Side-chain swaps in a minibinder against a Thalassospira thiol:disulfide interchange protein

The target is a thiol:disulfide interchange protein from Thalassospira.

Target sequence: MKALLRYVKLGVIVAISGIYATPAFADTQFPQELSKMVVPSDGGSLPEGVTFVDENDQEIALNSLKGQVVLVNLWATWCVPCVKEMPELDRLAAEMDGKPFRLLALSQDRGGAAAVTEFFEKNGIENLDVVLDPRGATARKMGARGLPTSFVIDANGVVRGKLEGIALWDAPDVITYFNDLIDQAS

Starting binder: MSFFFSSSSSSLSRRERRRLERRARRTFERKKRRYRRRRRRRGDDGDDDDDYWDIFVETYEEMYHELSSDEKYLFFEIMNRLLDSYFDNQ

This is the structural model for those sequences.
């Protein structure tokens, strides 16, 4: 019981008695709203060299966001279902503000930041960053086959799931799911 | 997988739907041929999978602004099928 005596000296009493069942990573079940999410067959490794661009043309490595849960959403202003879900993504971003969470709505628009900024202004989108995917660098490396396509990436840079199509991103069960992923990283 | 959009495209006739599909397919194939020619001129016989996303985006952007609201919804469905078909054919 040396470990117990060490903790008593620090003014903390930790009762450790015969406990097993360190939970394996709980298989994070997707909420009902994300039931179409598919677990990657390759173990969810983030491909090397995945980058995106901010509104100032600064290239950012996707793996530099480790420590945060990341939702990557591939979209464009000309993608009708993408546009339909933008209000829900905007509200999710607002709900998660201040948490170790990053929503990357990566635009496929060849018009770049100007096209996205104009779209956000016209449509009252207030909580999403202007971020771009020039020539679909992220879309191609992540294996996207259409729009919208979304990826959930945990704080360790592991792709937990891929969703083709839209979702109600601000649904309570979705918000709970992202909060749970954040808590698993703590 | 059936992505459900509420009710939007019912005003197009079957003839109009087929015409839009043919136009989208022809535009997509024309751009695919252009990218193959560009690659040959650079001496690059490499990864034609790199071109597929550019072809998809360029086809979309070329046609999008000429389409009515009803056509834009159907066009999205057509383009997703063209892209899926591209992967099925290798």
């Amino acid at each position: 019981m040396k470990a117990l005596l060490r903790y008593v000296k620090l003014g903390v009493i930790v009762a450790i008695s015969g406990i097993y069942a360190t939970p394996a990573f709980a298989d994070t079940q997707f909420p009902q709203e994300l039931s179409k999410m598919v677990v990657p067959s390759d173990g969810g490794s983030l491909p090397e060299g995945v980058t995106f661009v901010d509104e100032n043309d600064q290239e950012i490595a996707l793996n530099s966001l480790k420590g945060q849960v990341v939702l990557v959403n591939l979209w464009a202003t000309w993608c009708v279902p993408c546009v339909k879900e933008m209000p829900e993504l905007d509200r999710l971003a607002a709900e998660m503000d201040g948490k170790p969470f990053r929503l990357l709505a990566l635009s496929q628009d060849r018009g770049g930041a100007a096209a996205v900024t104009e779209f956000f202004e016209k449509n009252g989108i207030e909580n999403l960053d202007v971020v771009l995917d020039p020539r679909g660098a992220t879309a191609r490396k992540m294996g996207a086959r259409g729009l919208p396509t979304s990826f959930v990436i945990d704080a360790n840079g592991v792709v937990r799931g891929k969703l083709e199509g839209i979702a109600l991103w601000d649904a309570p069960d979705v918000i709970t799911y992202f909060n749970d992923l954040i808590d698993q990283a703590s | 997988m059936s992505f459900f959009f509420s009710s939007s495209s019912s005003s197009l006739s079957r003839r109009e739907r087929r015409r839009l599909e043919r136009r989208a397919r022809r535009t997509f194939e024309r751009k695919k041929r252009r990218y193959r020619r560009r690659r040959r001129r650079r001496g690059d016989d490499g990864d034609d999978d790199d071109d597929y996303w550019d072809i998809f985006v360029e086809t979309y952007e070329e046609m999008y602004h000429e389409l009515s609201s009803d056509e834009k919804y159907l066009f999205f469905e057509i383009m997703n099928r063209l892209l899926d078909s591209y992967f099925d054919n290798q």

Every structure and binding effect here is computed, not measured.

Problem: Going by predicted binding, is Y60V+F87Y something I'd regret ordering?

Solution: No, predicted binding improves greatly, and this variant becomes the parent. Binder Val60, in helix 3, still touches target Trp78, and Tyr87, in helix 4, still lies against target Arg145. Elsewhere, binder Trp53 gains target Arg145 and binder Phe76 gains Trp78, while a few other contacts lapse. The smaller valine may let the helices settle closer, but neither swap is tested alone.

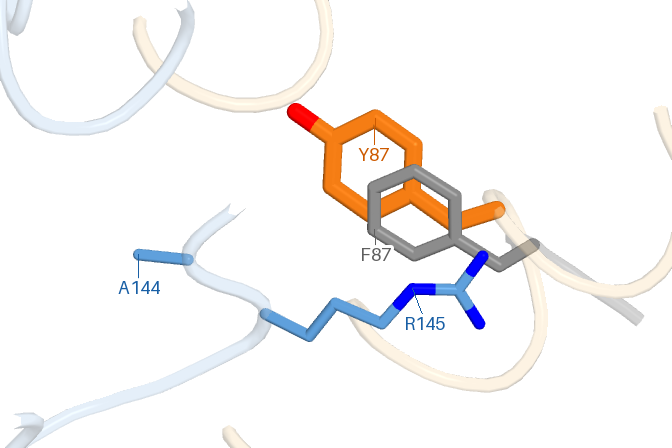
F87Y beside target Ala144 and Arg145, with the old side chain gray, the new one orange and target residues blue. In every panel, a dashed line is a polar contact in that particular model; the discussion ignores those that don't recur across predictions.

Problem: With F56T+E58V+F76D, is the binder predicted to become less sticky?

Solution: Yes, far less sticky in the model. In helix 3, binder Thr56 loses target Leu147, and Val58 cannot keep the salt bridge to target Arg110. In helix 4, binder Phe76 covered target Trp78, Cys79, Pro81 and Leu147, whereas Asp76 only grazes Val80 and Pro81. Replacing aromatic rings with small polar groups on this greasy patch is probably costly.

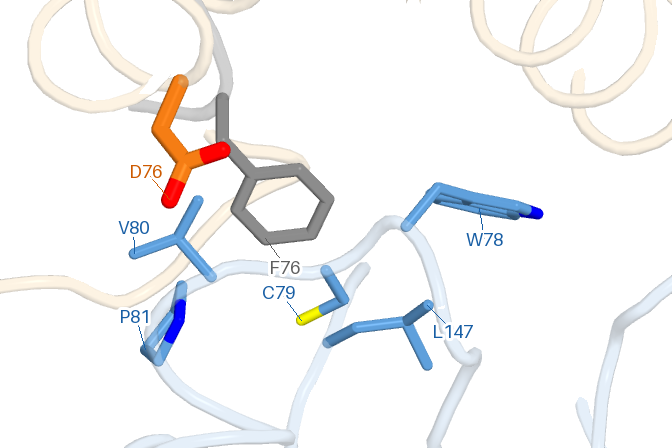
F76D beside target Trp78, Cys79, Pro81 and Leu147.

Problem: Does F56L+E61D reduce the binder's predicted affinity?

Solution: Yes, predicted affinity falls sharply. In the parent, binder Phe56 touches target Leu147, and Glu61, also in helix 3, hydrogen-bonds to target Trp78 and the Arg110 backbone. The variant has no reliable modelled placement, so its contacts cannot explain the loss. These conservative swaps may simply leave the side chains too short.

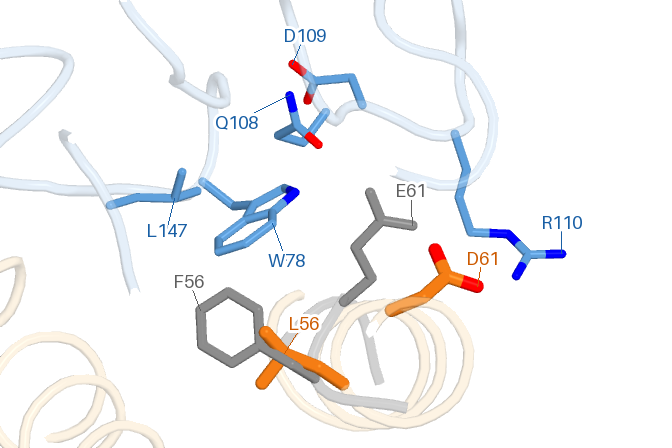
E61D and F56L near target Trp78, Arg110 and Leu147.

Problem: With S2W+F4Q, would the binder be expected to hold on more firmly?

Solution: No, the predicted hold is about as firm as before, and the parent stays. Neither helix 1 position had a steady contact. Binder Trp2 now spreads over target Arg145 through Pro148 and Glu164, while Gln4 brushes target Lys36 and Ile166. Added contact need not bring added benefit.

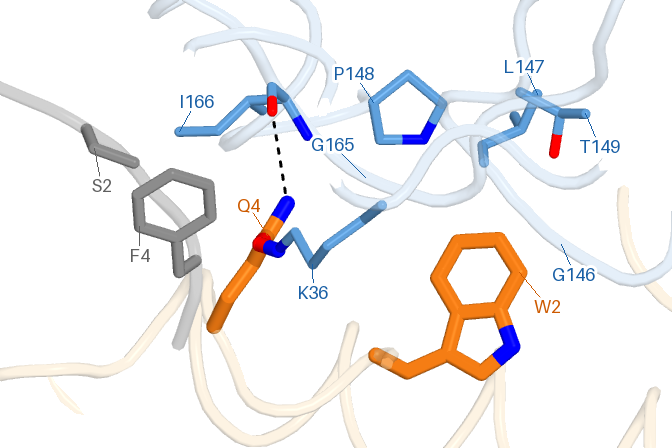
S2W and F4Q near target Lys36, Leu147 and Ile166, with the old binder overlaid on the new pose.

Problem: Classify predicted binding with D54E+E61R+D88S as increased, decreased or unchanged.

Solution: Decreased, by prediction. In helix 3, binder Glu54 keeps the salt bridge to target Arg135 but loses the one to Arg140. Binder Arg61 gives up glutamate's hydrogen bonds and puts positive charge beside target Arg110. In helix 4, Ser88 trades a salt bridge to target Arg145 for a hydrogen bond. Each swap plausibly weakens the match to this arginine-rich surface.

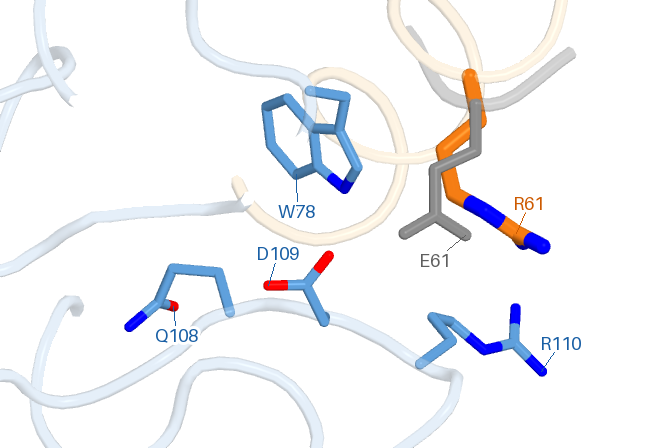
E61R beside target Trp78, Asp109 and Arg110.

Problem: Is V57A+E61A predicted to be a stronger binder than the parent?

Solution: No, it is predicted to be far weaker. Binder Val57 and Glu61, a helical turn apart, both pressed against target Trp78 and Arg110, and neither alanine keeps a steady contact. Binder Trp53 also loses its hydrogen bond to target Gln108, suggesting that the pair helps seat the rest of helix 3.

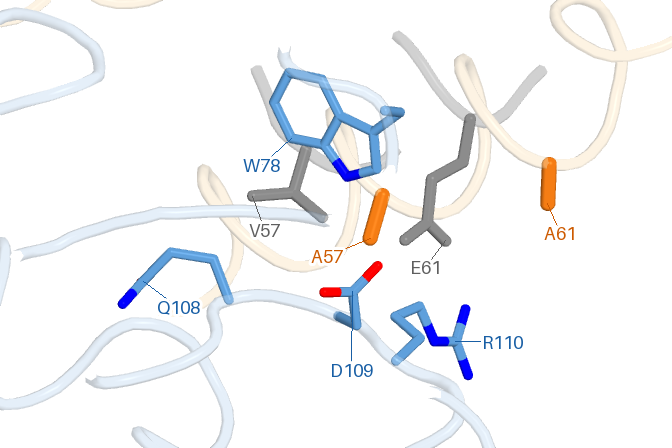
E61A and V57A beside target Trp78, Gln108 and Arg110.

Problem: Would predicted binding give me cause to regret D50E+E58R?

Solution: Not really; predicted binding is about unchanged, so the parent stays. In helix 3, binder Asp50 only grazed target Arg140, and Glu50 has no steady partner. Binder Arg58 still touches target Arg110 but replaces a salt bridge with like charges. Binder Glu61 picks up a salt bridge to Arg110, which may compensate.

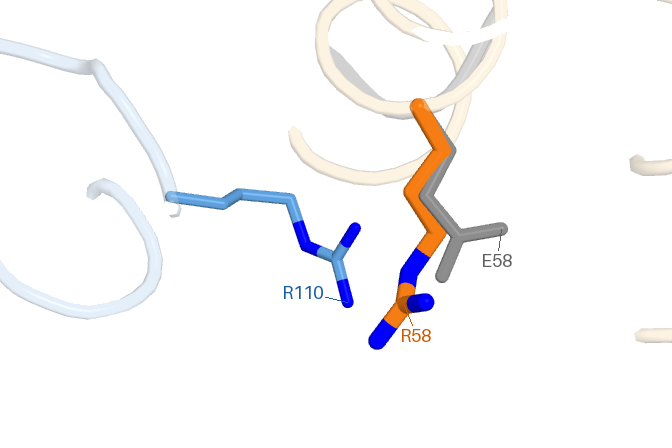
E58R beside target Arg110.

Problem: Does E58P+Y64F+D88G make the modelled binder less sticky?

Solution: Yes, the prediction is much less sticky. Binder Phe64 keeps tyrosine's contact with target Trp78, but Pro58 and Gly88 lose the salt bridges to target Arg110 and Arg145, respectively. The binder shifts, and its Trp53 loses the hydrogen bond to target Gln108. Proline and glycine both tend to destabilize helices, so the damage may extend to the fold.

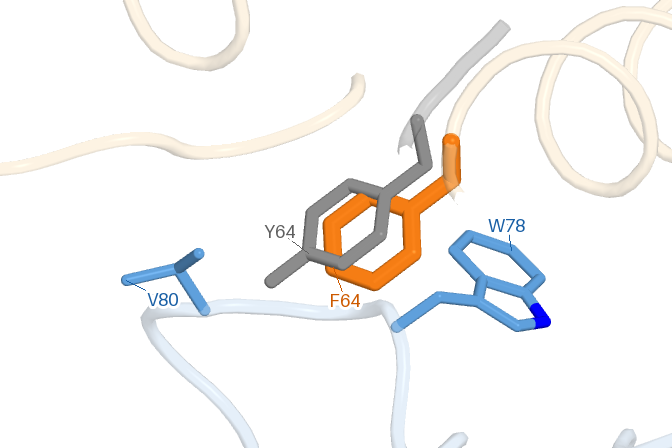
Y64F beside target Trp78 and Val80.

Problem: Is Y64H+F76M+D84E expected to reduce affinity?

Solution: No, computed affinity increases, and this variant becomes the parent. Binder His64, in helix 3, keeps tyrosine's contact with target Trp78 and adds a hydrogen bond to its backbone. Flexible, nonpolar Met76 still covers target Trp78, Cys79 and Pro81, though not Leu147. Binder Glu84, in helix 4, loses the salt bridge to target Arg145 and sits near like-charged target Glu164. The new hydrogen bond is a plausible source of the gain, but no variant isolates it.

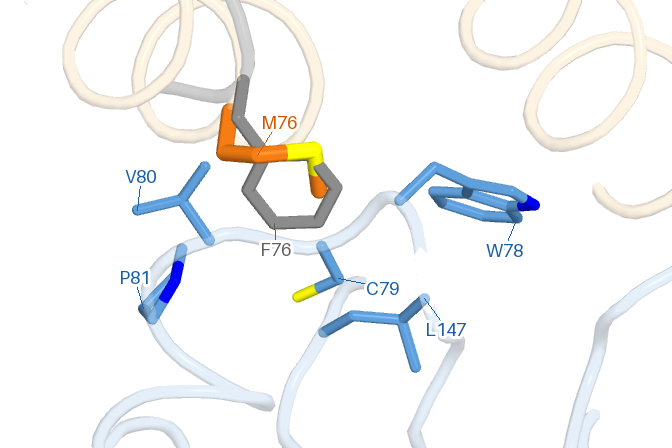
F76M beside target Trp78, Cys79, Pro81 and Leu147.

Problem: Would the modelled binder grip more firmly with F4Q+F5Y+D50E?

Solution: No, its predicted grip is about the same, and the parent stays. Binder Tyr5, unlike Phe5 in this parent, settles on target Pro81, Pro148 and Ile166 and hydrogen-bonds to the Leu147 backbone. Binder position 4 remains unengaged, and position 50 still skims target Arg140. The contacts do not explain why Tyr5 brings no net gain.

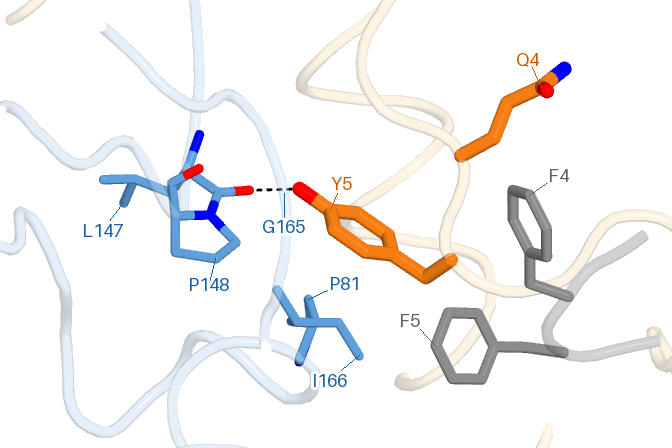
F5Y and F4Q near target Pro81, Leu147 and Ile166, with the old binder overlaid on the new pose.

Problem: Is predicted binding increased, decreased or unchanged by S2W+Y87L?

Solution: Essentially unchanged in the prediction, so neither swap is kept. Binder Trp2 reaches target Gly146, Glu164 and Gly165, which serine did not. Binder Leu87 lies against target Arg145 as tyrosine did, suggesting that an aliphatic side chain can also cover the arginine's hydrocarbon stem.

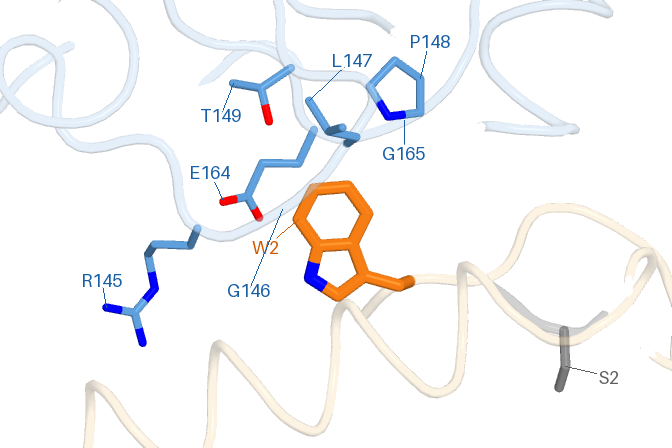
S2W near target Gly146, Glu164 and Gly165, with the old binder overlaid on the new pose.

Problem: Is M1P+S2W+F5Y a stronger binder than the parent in the model?

Solution: No, the two are predicted to be about equivalent, and the parent stays. At the binder's previously unengaged N-terminus, Pro1 grazes target Glu164, Trp2 covers target Arg145 through Leu147 plus Glu164 and Gly165, and Tyr5 meets target Ile166. This end may be too loosely held for its contacts to matter.

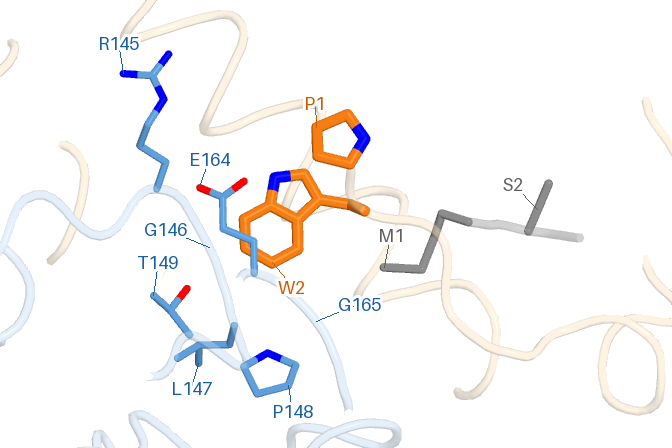
S2W and M1P near target Arg145, Leu147 and Glu164, with the old binder overlaid on the new pose.

Problem: On predicted binding alone, would I regret ordering S2W+F4Q+K72R?

Solution: Not really; predicted binding hardly changes, and the parent stays. Binder Trp2 again finds target Arg145 through Pro148, while Gln4 gains only glancing contacts. In helix 4, binder Arg72 skims target Val80 just as lysine did, preserving the charge at an apparently peripheral position.

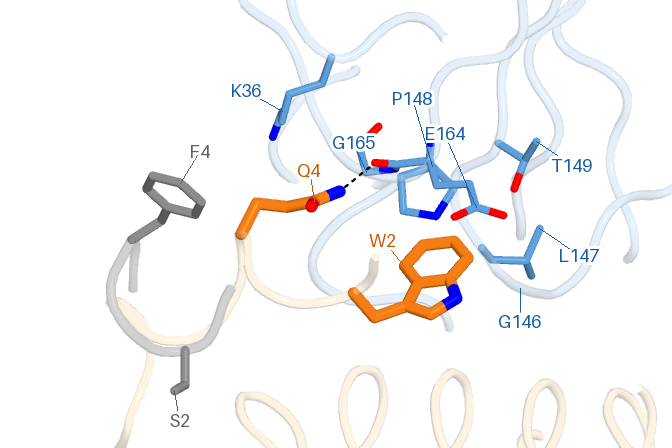
S2W and F4Q near target Lys36, Leu147 and Glu164, with the old binder overlaid on the new pose.

Problem: Is the M1P+S2W variant expected to be less sticky?

Solution: No, it is modelled as about equally sticky and is not kept. Binder Pro1, like methionine, has no steady contact, while Trp2 rests on target Gly146, Glu164 and Gly165. Tryptophan's footing varies between variants, which suggests a shallow resting place rather than a defined pocket.

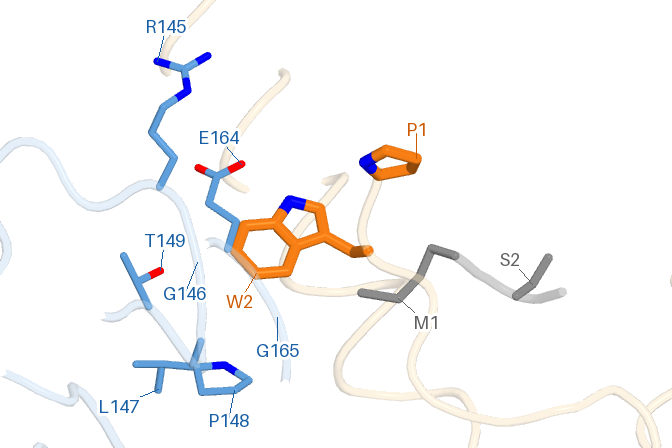
S2W and M1P near target Gly146, Glu164 and Gly165, with the old binder overlaid on the new pose.

Problem: Does V60Y+E61Y lower computed affinity?

Solution: Yes, computed affinity decreases. Binder Tyr61 preserves glutamate's hydrogen bonds to target Trp78 and the Arg110 backbone, but cannot form the Arg110 salt bridge seen in this parent. Binder Tyr60 touches Trp78 as valine did, yet binder His64 loses both its packing and its hydrogen bond there. The adjacent rings may crowd it out.

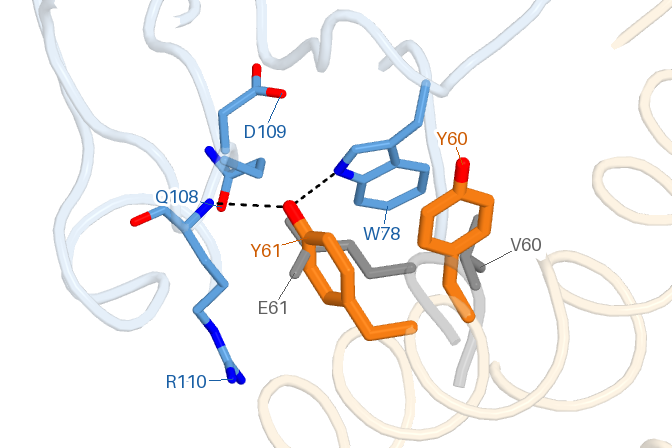
E61Y and V60Y beside target Trp78 and Arg110.

Problem: Had the binder carried W53I+H64R+Y73Q, would its predicted hold be firmer?

Solution: No, it is predicted to hold less firmly. Binder Trp53 hydrogen-bonded to target Gln108 and lay against Ala139, Arg140 and Ala144 through Leu147. Smaller Ile53 cannot make that bond and reaches only target Gly136, Ala139 and Arg140. Binder Arg64 loses the hydrogen bond to target Trp78's backbone, and Gln73, in helix 4, leaves target Val80 and Pro81. Any of these losses could contribute.

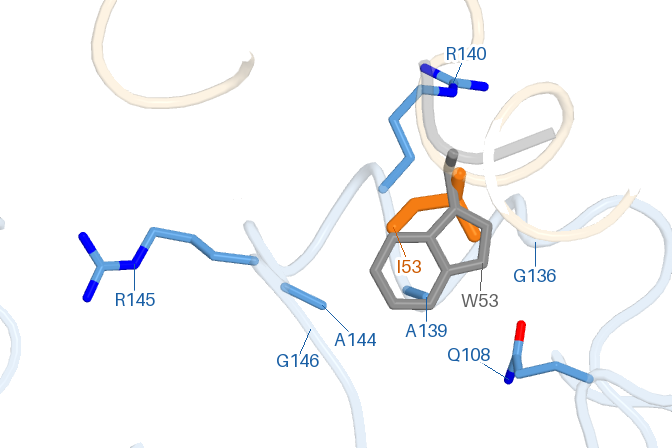
W53I among target Gln108, Ala139, Arg140 and Ala144.

Problem: Classify the predicted effect of F5M+D54L+K72R on binding.

Solution: About unchanged by prediction, so the parent stays. Binder position 5 remains unengaged, and position 72 still grazes target Val80. Binder Leu54 replaces aspartate's salt bridge to target Arg135 with packing against the same residue, so that bridge appears replaceable.

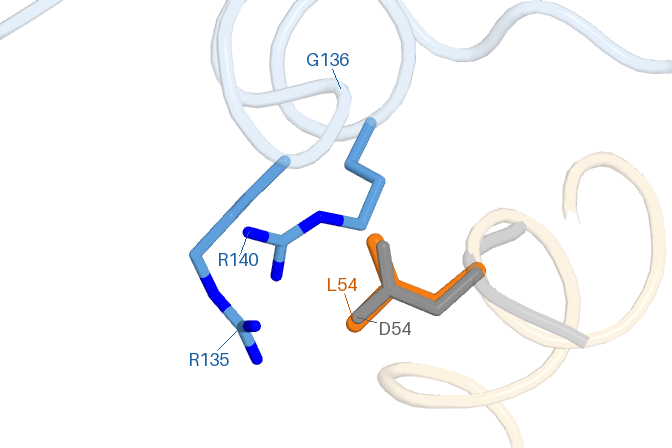
D54L beside target Arg135 and Arg140.

Problem: Is D54E+V57L+E58K predicted to bind more strongly than the parent?

Solution: No, it is predicted to be weaker. Binder Glu54 loses target Arg135, and the larger Leu57 keeps target Trp78 but trades Arg110 for Gln108. Binder Lys58 faces Arg110 with like charge, and binder Glu61 loses its hydrogen bond to that residue's backbone. Since arginine at 58 was tolerated earlier, the combined disruption around Arg110 is a likelier cause than charge reversal alone.

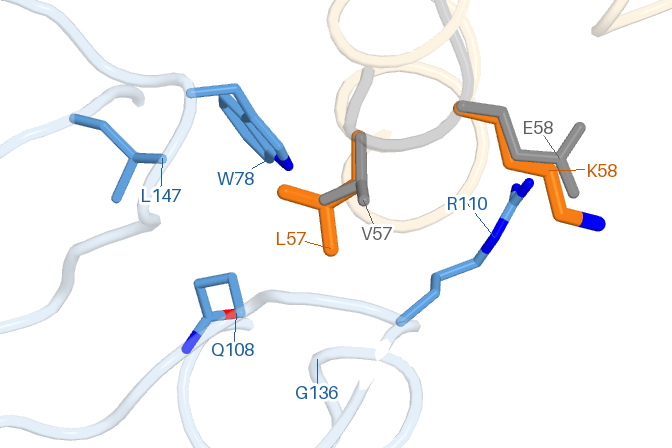
V57L and E58K beside target Trp78, Gln108 and Arg110.

The best design carries Y60V+F87Y and Y64H+F76M+D84E. It has a confidently modelled interface and is predicted to bind far better than the start.

Final binder: MSFFFSSSSSSLSRRERRRLERRARRTFERKKRRYRRRRRRRGDDGDDDDDYWDIFVETVEEMHHELSSDEKYLFMEIMNRLLESYYDNQ

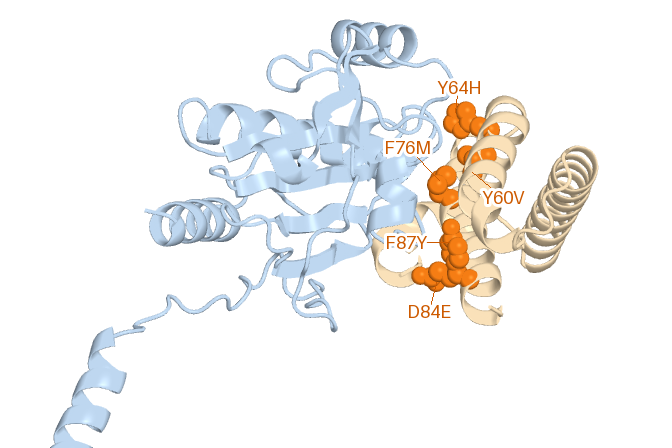
The final complex, with the target pale blue, the binder pale orange and side chains that differ from the start as orange spheres.

The predictions favor an interface carried by binder helices 3 and 4, though the grouped swaps leave each position's share uncertain. Around target Trp78 and Arg110, they favor compact valines at binder positions 57 and 60, a full-length glutamate at 61 and a hydrogen-bonding histidine at 64. Binder position 53 suits tryptophan, which combines a broad ring with a hydrogen bond to target Gln108. The nonpolar patch around target Pro81 and Leu147 suits binder Phe56, Tyr73 and methionine or phenylalanine at 76. Target Arg145 accepts tyrosine or leucine at binder position 87, with Asp88 supplying the opposite charge.

The predictions argue against shortening or reversing the charge of binder Glu61, placing small polar residues on the greasy patch, crowding target Trp78, and putting proline or glycine in the interface helices. Binder positions 50, 54, 58 and 72 tolerate some substitution, while extra contacts from the N-terminus bring no clear predicted gain.